How do you grip a protein surface that offers almost nothing greasy to bury? Our site, on the BRCT domain of DNA ligase from Geobacillus kaustophilus, is largely glycines, serines, threonines and charged residues, many of them in loops. Water already serves such groups well, so a binder has to compete with it.

Here is the target: PADSAFAGKTVVLTGKLASMSRNEAKEEIERLGGRVTGSVSRSTDLVIAGEDAGSKLEKAQQLGIEIWDESRFLQEINRGKR

We start from this 68-residue minibinder: SYLEEAYQFNRTTQRHYREARRQYYEVRNSPDGRSPEGQRLLRRIERRMEDYEQDFREFREEMRRYAQ

Computed backbone of the complex, before any changes:
């Protein structure tokens, strides 16, 4: 939906999520209006970091990109729906 | 451009993967690798390598889509 936290955002996933696969997370983000890319760049708006995240997380920190843990991600995908 | 940044990022991740693999074998081939601490470290390195391998799969899939 256009009013989700993901609408119009370029998002990158890294690490292992306990609740779902990266592909499942990608589908949820895309359903909510986001775009998921495979690499962190200057155009990346948000990184979702699960356990054992590595190079993508490091790059996001270097570029000052907003980083969410899995708990925050789950809150935002569930916002407004039950 | 995004493509240039993506290729640069993939090269960096490949370097990190090689470093992790080297560390893995250094620990495994040492006496420390048989200890409980060493075994935990080996499993942690393996999980990190698996994350990089997922990154490579995602990179390859993304680049395939750009070629279309």
């Amino acid at each position: 939906p256009a009013d989700s936290a993901f609408a119009g955002k370029t998002v990158v996933l890294t690490g292992k999520l306990a609740s779902m696969s990266r592909n499942e997370a990608k589908e949820e983000i895309e359903r909510l209006g986001g775009r998921v890319t495979g690499s962190v760049s200057r155009s990346t708006d948000l990184v979702i970091a699960g356990e054992d995240a590595g190079s993508k997380l490091e790059k996001a920190q270097q570029l000052g990109i907003e980083i969410w843990d899995e708990s925050r991600f789950l809150q935002e995908i569930n916002r407004g729906k039950r | 451009s995004y493509l240039e940044e993506a290729y640069q990022f993939n090269r960096t991740t490949q370097r990190h993967y090689r470093e992790a693999r080297r560390q893995y074998y250094e620990v495994r081939n040492s006496p420390d690798g048989r200890s409980p601490e060493g075994q935990r470290l080996l499993r942690r390195i393996e999980r990190r390598m698996e994350d990089y391998e997922q990154d490579f799969r995602e990179f390859r899939e993304e680049m395939r889509r750009y070629a279309q």

Every structure and outcome that follows is a computed prediction, with no experiment behind it.

Two binder helices meet the target. On the first, Tyr2 lies against target Thr37, Ser39 and Ser41, Glu5 pairs with target Arg42, and Phe9 and His16 reach target Ser55. On the second, Asp51, Asp55 and Glu58 gather around target Arg22, the latter two also engaging target Lys56. Each trial modifies the best design so far, which we call the reference.

We begin with F9L/T13A/Q54H/R65S, which, per the model, probably lowers affinity sharply. In the reference, binder Phe9 rests on target Ser39, Ser55 and Lys56, and binder Gln54 on target Arg22. The variant cannot be placed reliably, so we cannot say which substitution is responsible.

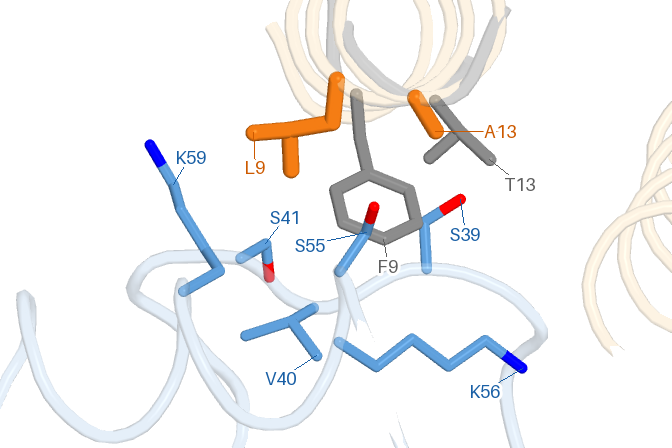
F9L/T13A is overlaid on the earlier pose near target Ser39, Ser55 and Lys56, with old side chains gray, new ones orange and target residues blue. Each close-up shows one of several predicted models, with close polar atoms joined by dashes; a bond that most other predictions lack is treated as absent in the text.

Scoring of Y2W/D51S/E58M places its predicted binding far below the reference. Binder Asp51 and Glu58 both form salt bridges to target Arg22, which neither serine nor methionine can do, while tryptophan enlarges a residue already in close contact. Lost charge pairing is a plausible cause, but no dependable pose emerges to check it.

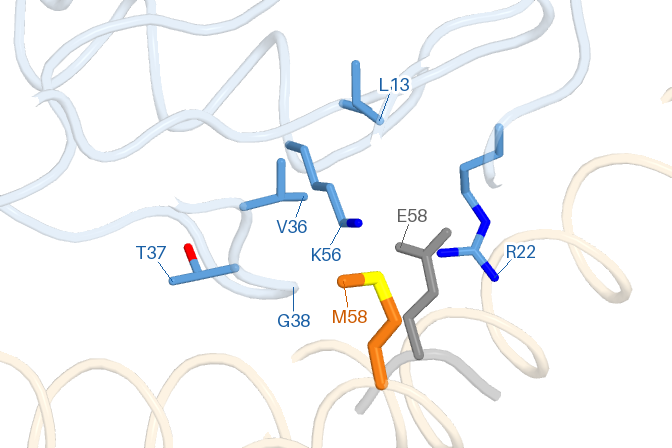
E58M is shown with target Arg22 and Lys56.

The E50D variant's modelled binding parallels the reference. This second-helix position makes no lasting target contact with either acid, so shortening it presumably costs nothing. We keep the starting design.

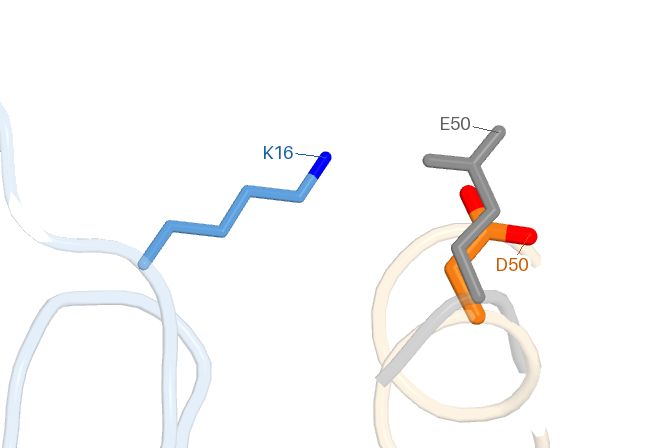
E50D is shown with target Lys16.

Next comes F9G/R22E/D51N, which the model says probably boosts affinity, and it becomes the reference. Binder Asp51 paired with target Arg22 and hydrogen-bonded to the backbone of target Gly15. Asn51 instead rests on that glycine and bonds to the backbone of target Glu51 and Asp52. An amide can donate hydrogen bonds as well as accept them, which may suit this acidic loop.

Meanwhile, the contacts of binder Phe9 vanish, binder Thr13 takes over from His16 in hydrogen-bonding to target Ser55, and binder Tyr52 settles on target Gly54. Removing the ring may let the helices seat differently. Binder position 22 has no steady contact before or after, but we cannot apportion the credit.

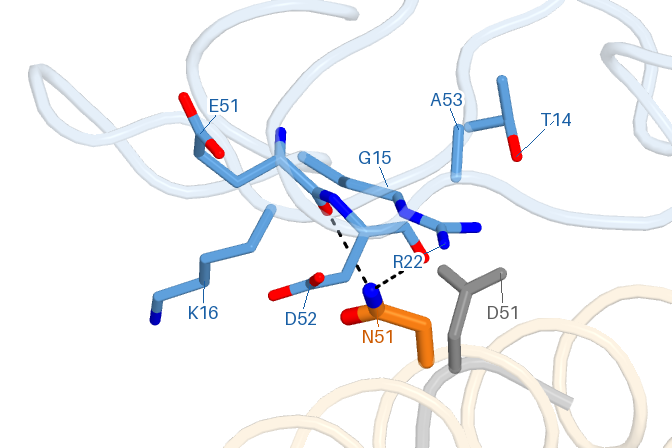
D51N is shown among target Gly15, Arg22, Glu51 and Asp52.

Scoring puts D55E far below the new reference in predicted binding. Binder Asp55 bridges target Arg22 and Lys56, and with glutamate no trustworthy pose is found. The charge is unchanged and the chain is just one methylene longer, so we infer that the carboxylate's exact position matters.

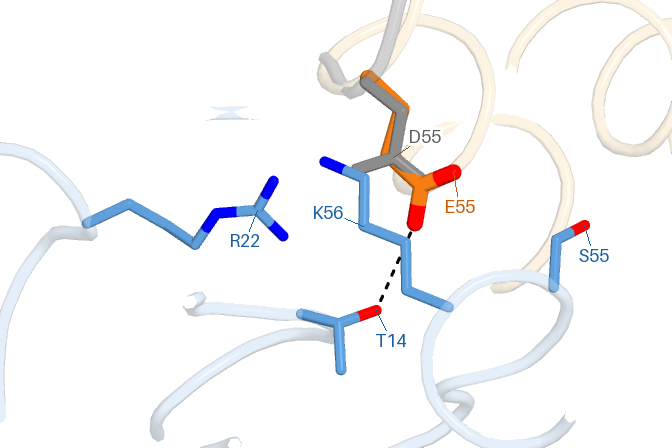
D55E is shown with target Arg22 and Lys56.

The Y2N/Q8W/D55Q variant is predicted to underperform the reference badly, and its placement is uncertain. Asparagine removes the ring that covers target Thr37, Ser39 and Ser41, tryptophan adds bulk near target Lys59, and glutamine neutralizes binder position 55. Any of these could contribute.

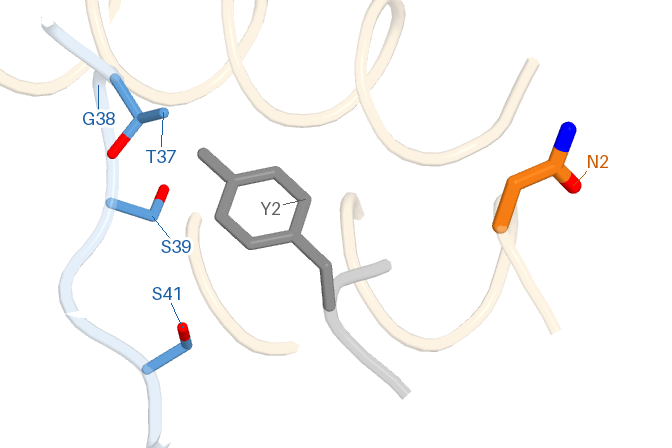
Y2N is overlaid on the earlier pose beside target Thr37, Ser39 and Ser41.

Per the model, Q8E/R47N/N51Y/Y52T probably weakens binding a great deal. Binder Glu8 gains a salt bridge to target Lys59, but binder position 47 loses its own to target Asp52. Binder Tyr51 leans on target Gly15 and Lys16 without the asparagine's hydrogen bonds, and binder Thr52 no longer reaches target Gly54. A new ion pair at the edge apparently cannot repay those losses.

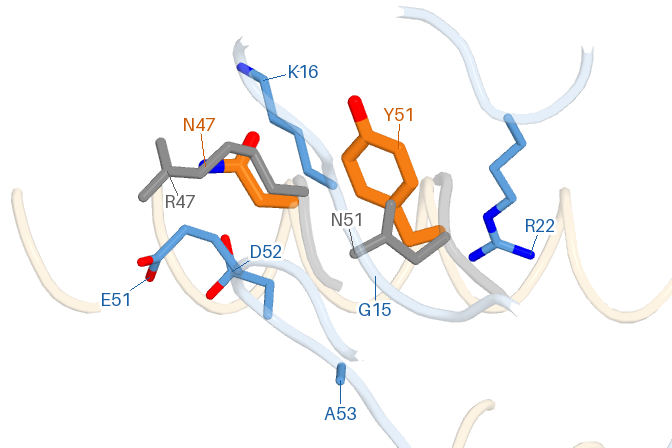
N51Y/R47N is shown with target Gly15, Lys16 and Asp52.

When E58R is scored, its expected binding falls far below the reference. Binder Glu58 pairs with target Arg22 and Lys56, so arginine brings a positive charge to partners that are already positive. Repulsion is the natural inference, although there is no reliable structure to inspect.

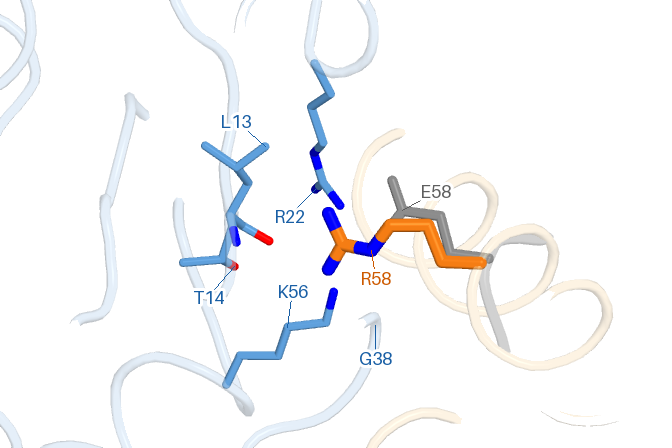
E58R is overlaid on the earlier pose near target Arg22 and Lys56.

The Y52F/D55N/F59H/E62A variant's computed binding trails the reference by a wide margin, with no settled pose. Asparagine keeps the size of binder Asp55 but drops its charge, and alanine cannot make the hydrogen bond from binder Glu62 to the backbone of target Gly38. Both are suspects, though the two aromatic substitutions may also matter.

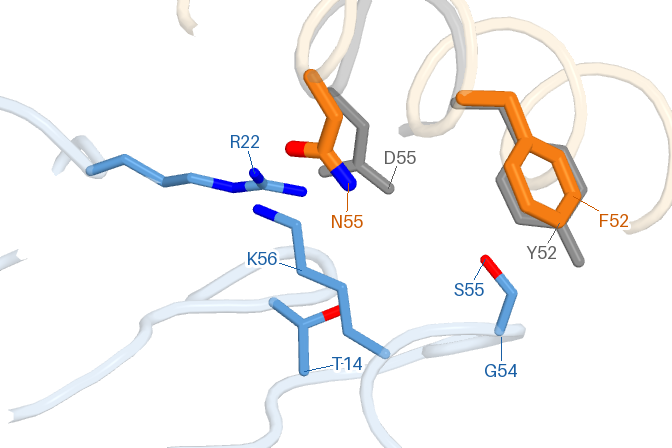
D55N/Y52F is overlaid on the earlier pose near target Arg22, Gly54 and Lys56.

According to the model, R48N/N51Q/F56E probably cuts affinity steeply, and the complex becomes uncertain. Glutamine keeps the amide of binder Asn51 but may overshoot the backbone of target Glu51 and Asp52. Binder Arg48 only grazes the target, and binder Phe56 has no steady contact with it, although an acid there could disturb the binder's own packing.

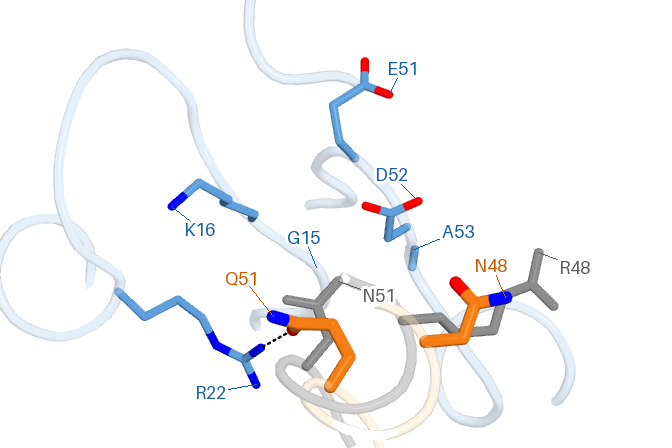
N51Q/R48N is shown with target Gly15, Glu51 and Asp52.

Scoring of Q54E places it level with the reference in predicted binding, and it is not kept. Binder Gln54 lies against target Arg22, and glutamate preserves that contact while adding a salt bridge. Perhaps an arginine already paired with binder Asp55 and Glu58 has little to gain from another acid.

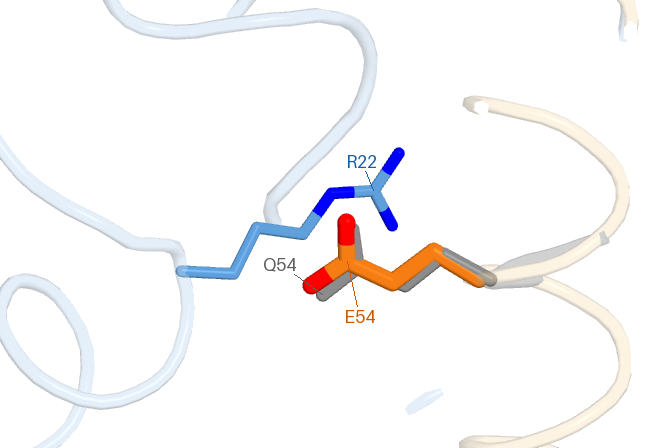
Q54E is shown with target Arg22.

The Q8A variant is expected to bind about as well as the reference, which stays in place. Binder Gln8 only brushes target Lys59, and alanine makes no steady contact, so there seems to be little to lose.

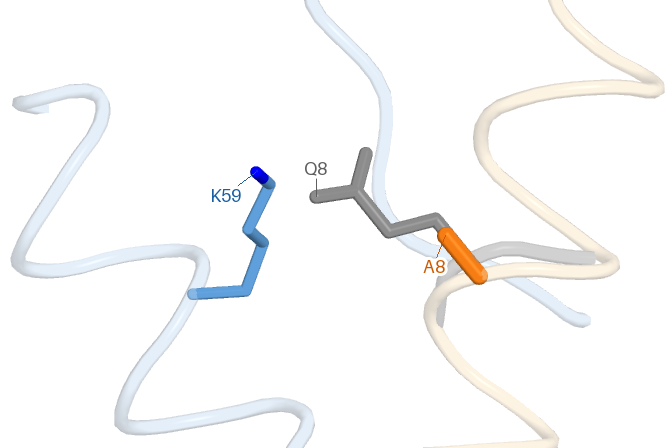
Q8A is shown with target Lys59.

Per the model, H16R probably raises affinity, and we carry it forward. On the first helix, His16 rests against target Ser55, whereas Arg16 forms a salt bridge with the target's Glu58. The longer, dependably charged side chain likely helps by recruiting an acid the binder had left unpaired.

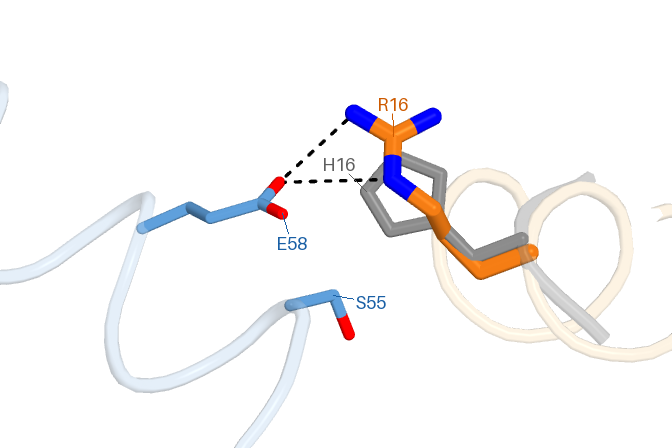
H16R is shown with target Ser55 and Glu58.

Scoring of D55V leaves its predicted binding far below this reference, without a credible pose. Valine is branched and nonpolar, so it cannot replace the salt bridges to target Arg22 and Lys56. Together with D55E, this suggests that the position needs both the charge and the short reach of aspartate.

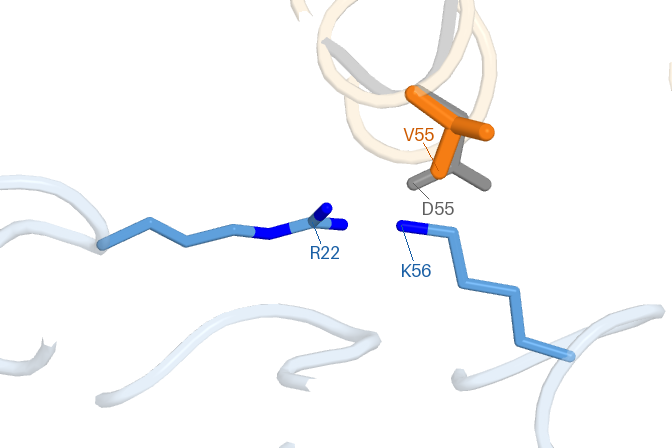
D55V is overlaid on the earlier pose beside target Arg22 and Lys56.

The E5R/T13Q/N51E/D55Y variant greatly underperforms the reference in modelled binding. It reverses the charge facing target Arg42, alters the hydrogen-bonding side chains at binder positions 13 and 51, and puts a large ring in place of binder Asp55. That last change might be enough, but the variant has no reliable pose and the effects cannot be separated.

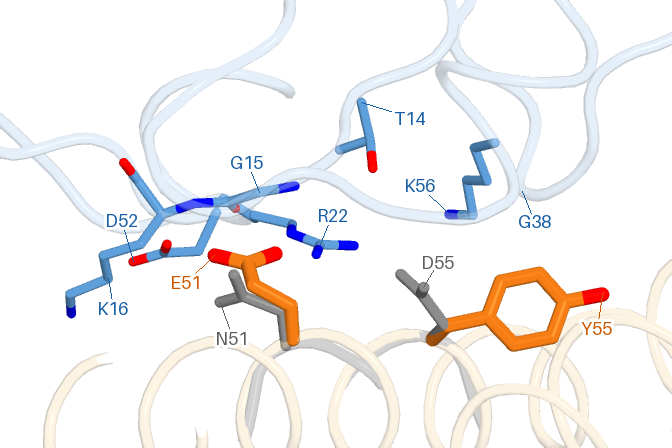
N51E/D55Y is overlaid on the earlier pose near target Gly15, Arg22 and Lys56.

For Y52G/E58R/F59Y, the model points to much lower affinity and no firm placement. Glycine removes the binder ring that covers target Gly54, and binder Arg58 repeats a charge reversal that fared poorly alone. We therefore learn little about the hydroxyl added at binder position 59.

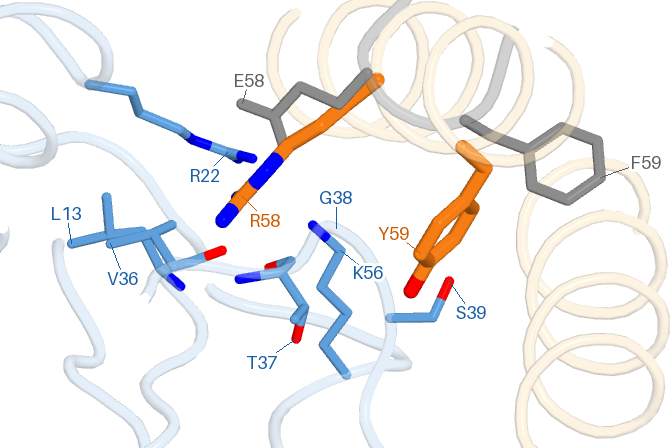
E58R/F59Y is overlaid on the earlier pose near target Arg22, Ser39 and Lys56.

Scoring of Q8A/T12L/Q23R/R48K places its predicted binding above the reference, and all four substitutions are carried forward. Binder Thr12 only skimmed target Ser55, while Leu12 packs against it. Likewise, binder Lys48 settles on target Asp52, which the arginine hardly reached. Q8A was neutral earlier and binder position 23 has no steady target contact, so closer packing at 12 and 48 is the likeliest explanation, though neither is tested alone.

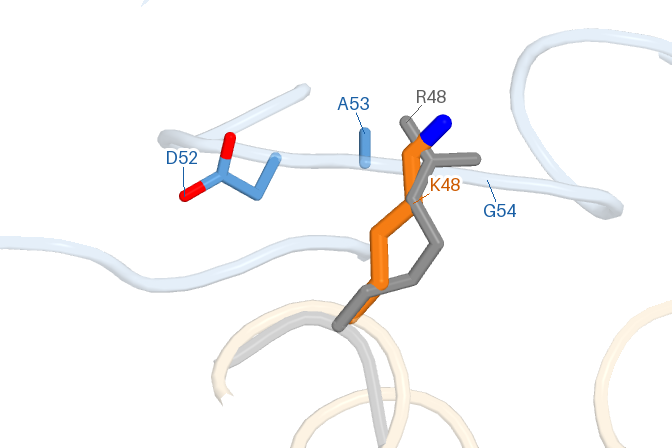
R48K is shown with target Asp52, Ala53 and Gly54.

The N51E variant's computed binding underperforms the reference. Binder Glu51 gains a salt bridge to target Arg22 and a hydrogen bond to the backbone of target Gly15, but gives up the backbone bonds to target Glu51 and Asp52. Target Arg22 also loses its salt bridge with binder Asp55 and its packing with binder Gln54. The new acid appears to draw the arginine away from its existing partners.

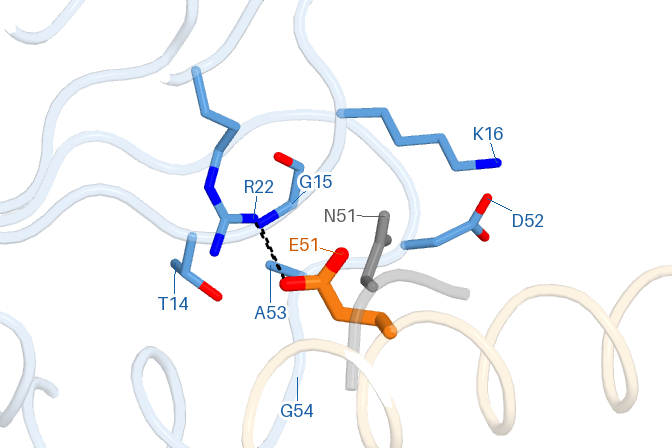
N51E is shown with target Gly15, Arg22, Asp52 and Ala53.

Per the model, A6G probably lowers affinity severely. Either residue only grazes target Ser39, so the direct contacts do not explain the drop. One helical turn away, however, binder Tyr2 loses its packing on target Thr37 and Ser39 and its hydrogen bond to that serine's backbone. Glycine may loosen the start of the helix that holds the tyrosine in place.

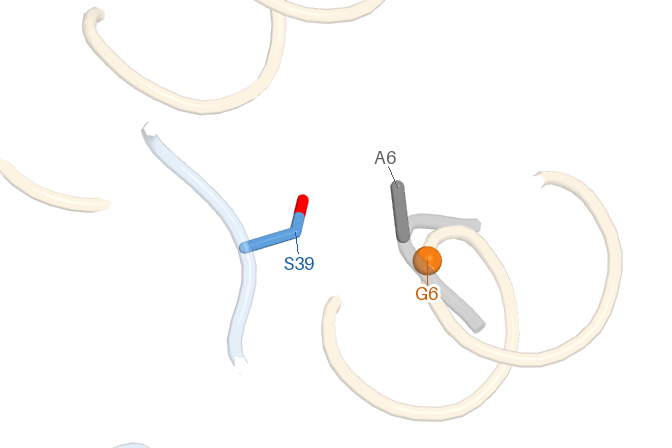
A6G is shown with target Ser39.

The best design overall thus carries Q8A/F9G/T12L/H16R/R22E/Q23R/R48K/D51N. Its interface is modelled with confidence, and its predicted binding is far better than that of the starting design.

Here is its sequence: SYLEEAYAGNRLTQRRYREARERYYEVRNSPDGRSPEGQRLLRRIERKMENYEQDFREFREEMRRYAQ

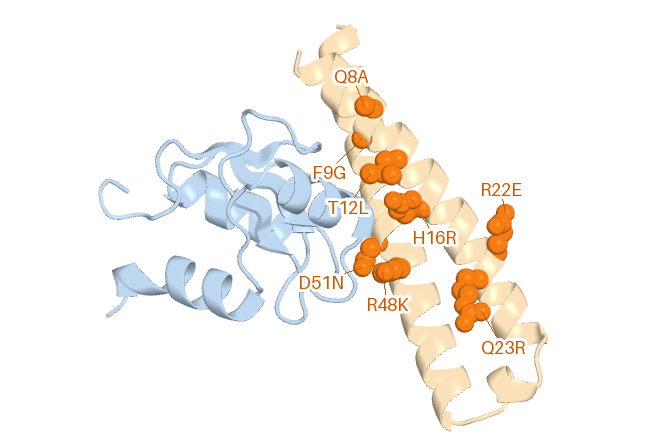
The whole final complex has the target in pale blue and the binder in pale orange, with side chains that differ from the start as orange spheres.

So what does this target want from a binder? The predictions favor an acidic center on the second helix, with Asp55 and Glu58 facing target Arg22 and Lys56. Beside it, they favor asparagine at binder position 51, a short, neutral amide that bonds to the target's loop backbone. Binder Arg47, Lys48 and Tyr52 supply the surrounding packing, and Glu62 bonds to the backbone of target Gly38, although their separate contributions are untested.

On the first helix, the predictions favor Arg16 reaching the target's Glu58, and Tyr2 lying across target Thr37, Ser39 and Ser41, apparently supported by binder Ala6. The best design also keeps Glu5 against target Ser41 and Arg42, and sets Leu12 and Thr13 against target Ser55.

What the predictions discourage is lengthening binder Asp55 or making it nonpolar, reversing the charge at 58, putting glutamate at 51, or placing glycine at 6, even though glycine at 9 is accommodated. Nor do they reward every added salt bridge: the one that clearly helps engages a fresh partner on the target, while extra acids around target Arg22 bring no predicted gain.